Side-chain replacements in a minibinder against a DUF465 domain-containing protein

A glutamate flanked by arginines stood midway along the binding site, where an acidic stretch of helix gave way to alanines and leucines. It belonged to the target, a DUF465 domain-containing protein from Pseudomonadota, here paired with a helical minibinder of 87 residues. All structures and binding outcomes were computed by a model, and none was measured.

Target sequence: MFEDKNEMIRQELHDMELEHRALDSAVHALGKDAHADQLQIQRLKKRKLELKDRINRLQSKLIPDLDA

Starting binder: HPPTEREKERRIVKVMLGGIAIIREVRRLLRKYPTREVRARWRGVIRRMEQVIEAKNDADLAERRLRKFQRAAERAFRAVERAKAQQ

Each variant was made from the current lead, initially the starting binder, and compared with it. Replacements were carried forward only where stated.

The replacement p.Glu9Gln altered a residue in the binder's first helix that lay against target Ala29 and Lys32. Predicted affinity was higher, and the variant became the current lead. Gln9 kept the Lys32 contact, and binder Trp42 gained a hydrogen bond to target Asp15. Removing a negative charge near target Asp33 may have helped.

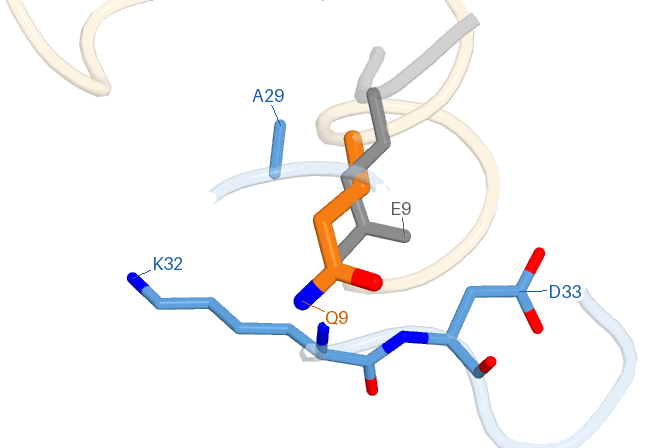
The p.Glu9Gln site, with the old side chain in gray, the new one in orange, and target Ala29, Lys32 and Asp33 in blue. Throughout, dashed lines are the polar contacts of just the one model drawn; some don't hold up in repeat predictions, and the text doesn't count them.

Two first-helix arginines changed together in p.Arg6Thr and p.Arg24Tyr. Arg6 had touched target His35 and formed a salt bridge with Asp33, while Arg24 had paired with target Glu19. The variant had lower predicted affinity. Thr6 only grazed Asp33 and Tyr24 found no stable partner, so either lost salt bridge could have contributed.

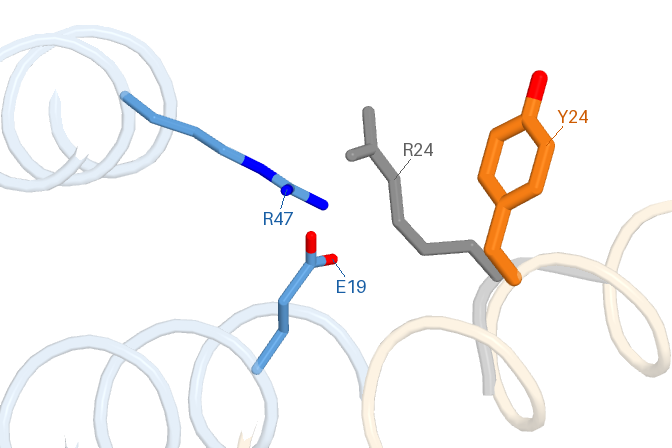
The p.Arg24Tyr site with target Glu19 and Arg47.

With p.Arg6His, only the arginine beside target Asp33 and His35 was exchanged. Predicted affinity was essentially unchanged. His6 made a hydrogen bond to Asp33, which apparently compensated for the salt bridge.

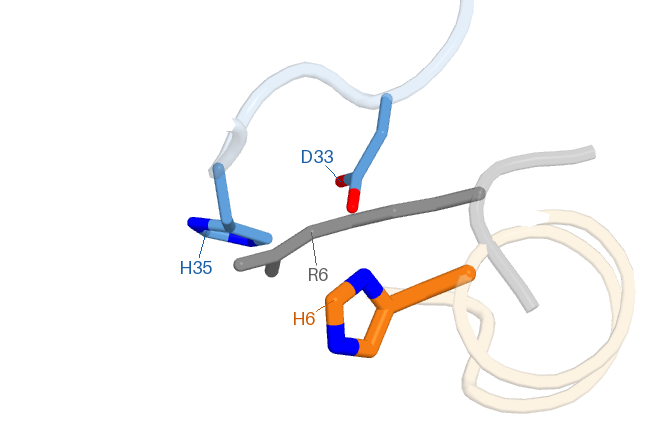
The p.Arg6His site with target Asp33 and His35.

Binder Met16, resting on target Ala22 and Ser25 from the first helix, underwent p.Met16Ser. Predicted affinity came out far lower. Serine scarcely reached those residues, probably leaving bare a shallow surface that the long, nonpolar methionine had covered.

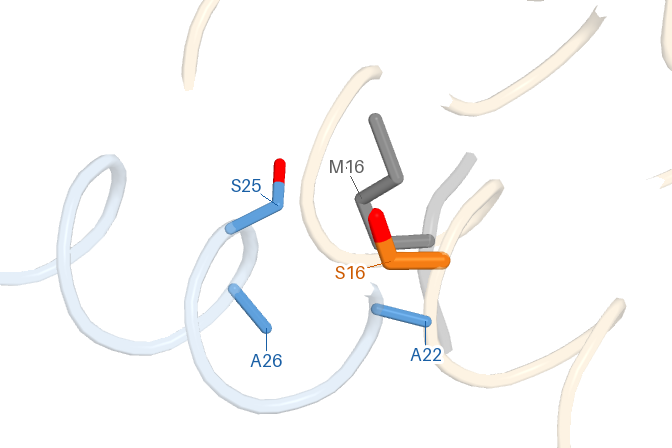
Target Ala22, Ser25 and Ala26 around p.Met16Ser.

In the second helix, p.Glu50Trp replaced a glutamate adjoining target Leu18. The result was lower predicted affinity. Trp50 contacted target Glu17, Leu18 and Arg21 and hydrogen-bonded to His14, but binder Arg31 lost its salt bridge to target Glu12. Accommodating the large ring may have disturbed the interface elsewhere.

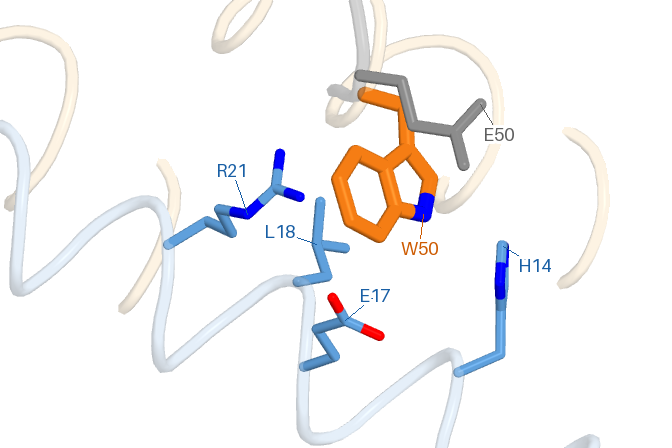
The p.Glu50Trp site with target His14, Glu17, Leu18 and Arg21.

One turn earlier, p.Ile46Ala shortened a side chain that met target His14, Asp15 and Leu18. This gave higher predicted affinity and was carried forward. Ala46 made only faint contact, while binder Lys56 now reached target Ser25. The helices may have settled differently, although the local contacts did not explain the gain.

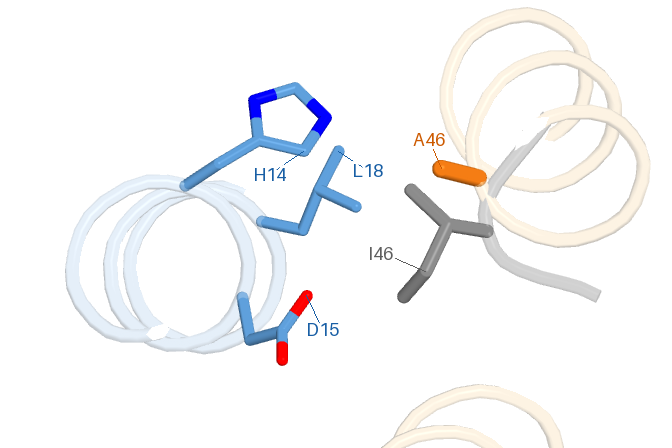
Target His14, Asp15 and Leu18 around p.Ile46Ala.

The p.Arg27Met variant changed a first-helix arginine lying across target Glu12, Asp15 and Met16. Its predicted affinity was far lower. The methionine retained only the Asp15 contact, and binder Val13 and Lys56 lost contacts farther away. A neutral chain probably suited this acidic patch less than a positive one.

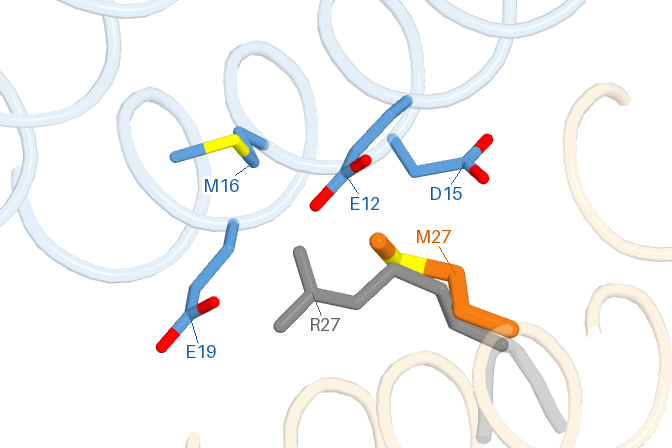
The p.Arg27Met site with target Glu12, Asp15, Met16 and Glu19.

Binder Ile12, in the first helix against target Ala29, was trimmed by p.Ile12Val. Predicted affinity was lower. Valine, one carbon smaller, merely brushed Ala29 and seemed to lack the reach.

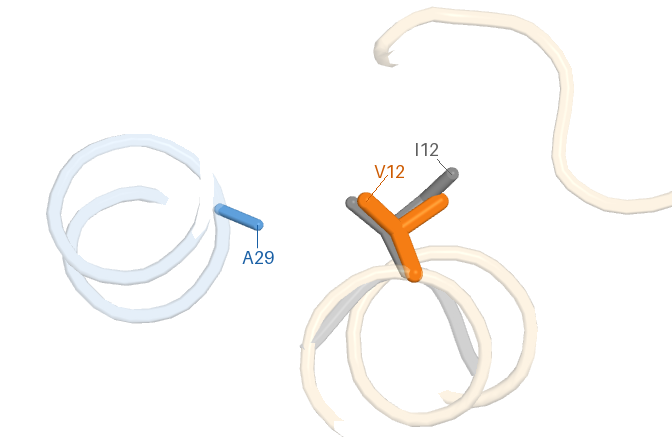
Target Ala29 beside p.Ile12Val.

The replacement p.Ile23Arg put a charge where a first-helix isoleucine had lightly touched target Asp15 and Leu18. Much lower predicted affinity followed, even though Arg23 formed a salt bridge with Asp15. The cost of partly burying a long, charged side chain near Leu18 may have outweighed that pairing.

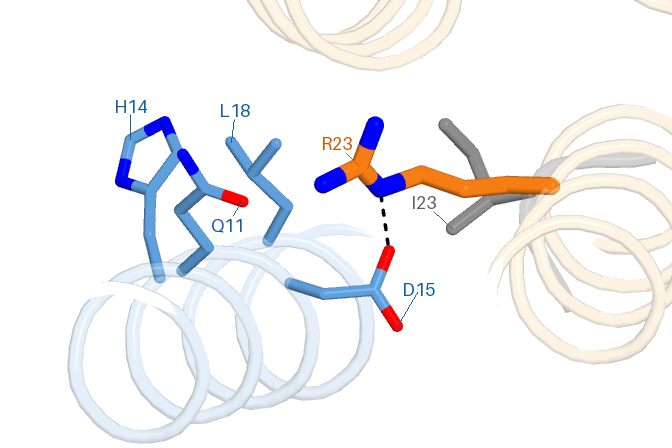
The p.Ile23Arg site with target Gln11, His14, Asp15 and Leu18.

Adjacent residues changed in p.Ile12Leu and p.Val13Leu. Both had contacted target Ala29, and Val13 had also met target Leu30. Together they gave far lower predicted affinity. Leu12 had no lasting contact and Leu13 lay on target Ala26 and Leu30, suggesting that the original β-branched pair fitted better around Ala29.

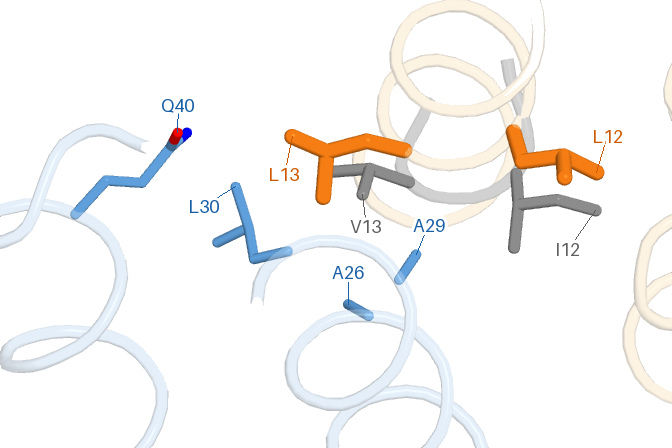
Target Ala26, Ala29, Leu30 and Gln40 around p.Val13Leu and p.Ile12Leu.

Made alone, p.Ile12Leu moved the branch point of the side chain facing target Ala29. Predicted affinity was lower, with Leu12 only skimming that alanine. Shape therefore seemed to matter as well as size, and the larger loss in the double variant implied an added cost from p.Val13Leu.

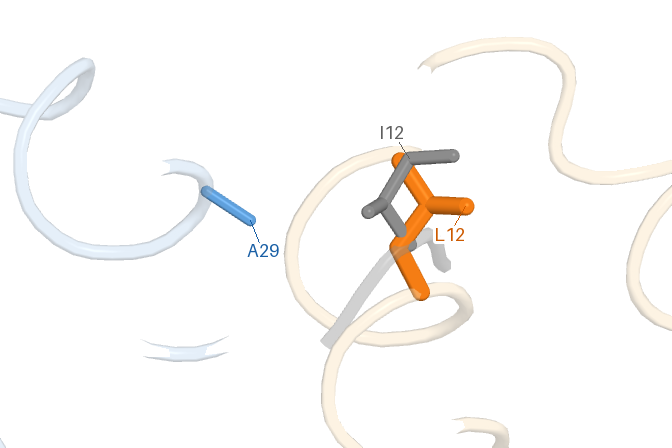
Target Ala29 beside p.Ile12Leu.

Another first-helix variant combined p.Ile23Leu and p.Leu30Ala. Binder Ile23 had marginal contact with target Asp15 and Leu18, as did binder Leu30 with target Gln11. Predicted affinity was higher, and both replacements entered the current lead. Binder Leu23 nestled against target Asp15, Leu18 and Glu19, while Ala30 grazed target Met8, which binder Arg39 now also met. Closer packing at position 23 was a plausible cause, but neither replacement was tested alone.

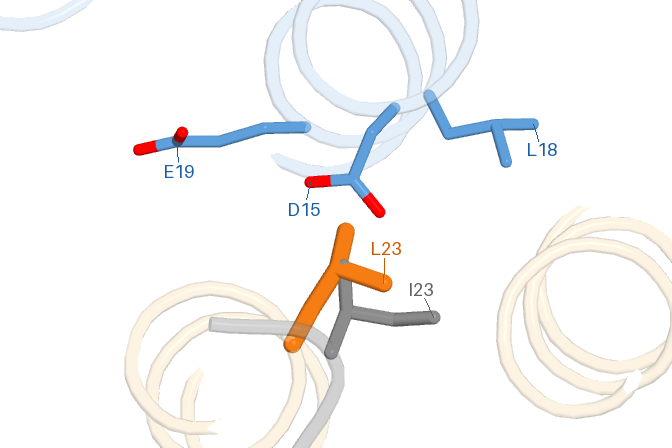
The p.Ile23Leu site with target Asp15, Leu18 and Glu19.

The replacement p.Ala46Phe enlarged the alanine that just reached target His14, Asp15 and Leu18. Predicted affinity stayed about level. Phe46 lay against those residues and target Gln11, while binder Arg27 lost contact with target Met16. Since a large ring was tolerated, the earlier gain from alanine was unlikely to reflect size alone.

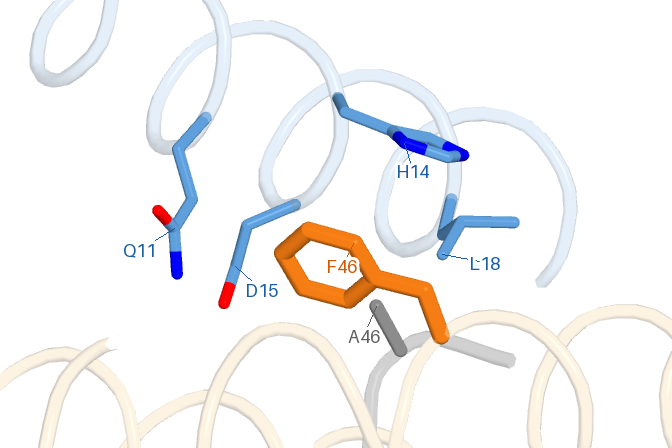
Target Gln11, His14, Asp15 and Leu18 around p.Ala46Phe.

In the current lead, binder Arg27 touched target Met16 and formed salt bridges with Asp15 and Glu19. For p.Arg27Leu, predicted affinity was lower. Leu27 contacted only target Glu12, and the loss of positive charge offered an explanation shared with the methionine variant.

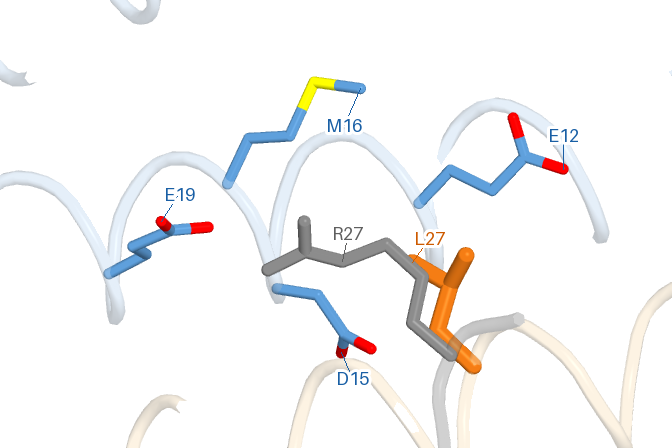
The p.Arg27Leu site with target Glu12, Asp15, Met16 and Glu19.

A charge reversal, p.Glu50Lys, altered the glutamate that lay on target Leu18 and by now paired with Arg21. It made little difference to predicted affinity. Lys50 kept the Leu18 contact without the salt bridge, suggesting that this pairing contributed little.

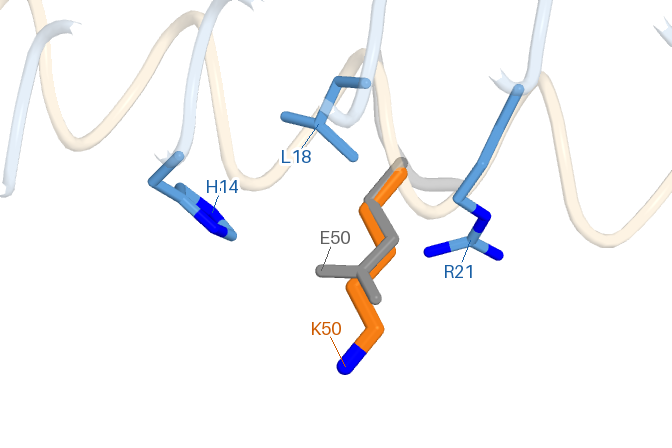
Target His14, Leu18 and Arg21 around p.Glu50Lys.

On its own, p.Arg24Tyr exchanged the arginine that bridged to target Glu19 near target Arg47 and Arg54. Predicted affinity was far lower. Tyr24 held no steady contact, and binder Met16 and Leu23 lost some packing. The salt bridge appeared to be worth more than any repulsion from the nearby arginines.

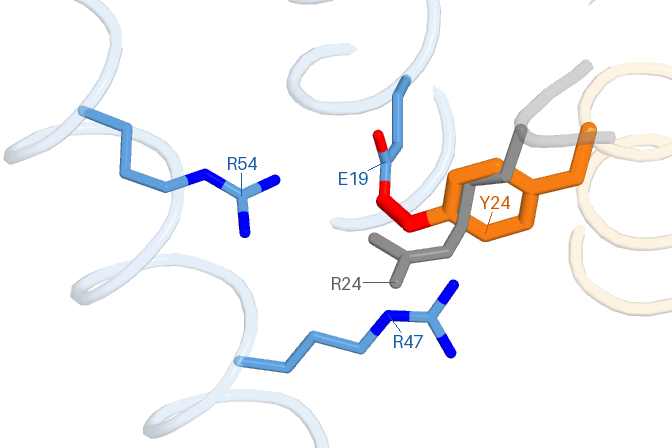
The p.Arg24Tyr site with target Glu19, Arg47 and Arg54.

Binder Gln9, then against target Ala29 and Lys32, underwent p.Gln9Val. Predicted affinity remained similar, although Val9 retained only the Ala29 contact. This fitted the idea that losing the glutamate's charge had mattered more than gaining an amide.

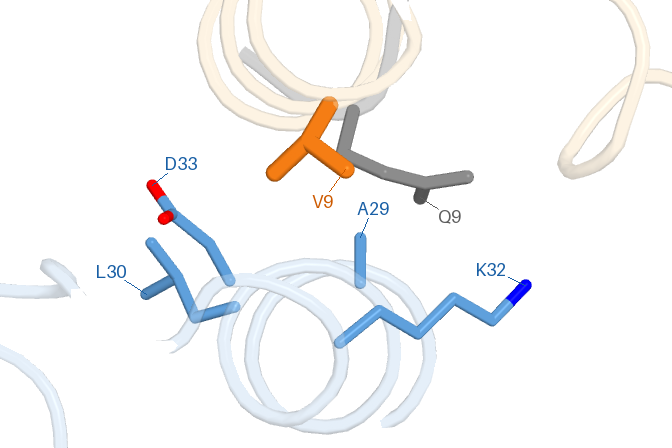
Target Ala29, Leu30, Lys32 and Asp33 around p.Gln9Val.

The best design overall carried p.Glu9Gln, p.Ile23Leu, p.Leu30Ala and p.Ile46Ala. Its predicted affinity was far higher than that of the starting binder, and its interface was modelled with confidence.

Final binder: HPPTEREKQRRIVKVMLGGIAILREVRRLARKYPTREVRARWRGVARRMEQVIEAKNDADLAERRLRKFQRAAERAFRAVERAKAQQ

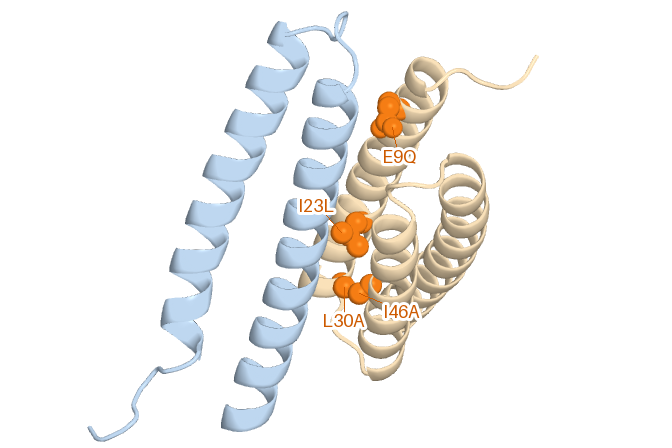
The final complex, with the target in pale blue, the binder in pale orange, and side chains that differ from the start as orange spheres.

Overall, the predictions favored arginines at binder positions 24 and 27, facing the acidic patch around target Asp15 and Glu19, together with closely fitting nonpolar side chains. These were Met16 over target Ala22 and Ser25, Ile12 and Val13 around target Ala29, and Leu23 beside target Leu18, the last tested only together with Ala30. They also favored a neutral residue at position 9, and accepted arginine or histidine at 6, alanine or phenylalanine at 46, and either charge at 50. Binder Ile20, Trp42 and Ile53 also lined the interface but were never varied. The changes to avoid, by these predictions, were uncharged residues at 24 or 27, serine at 16, arginine at 23, altered size or branching at 12 and 13, and tryptophan at 50.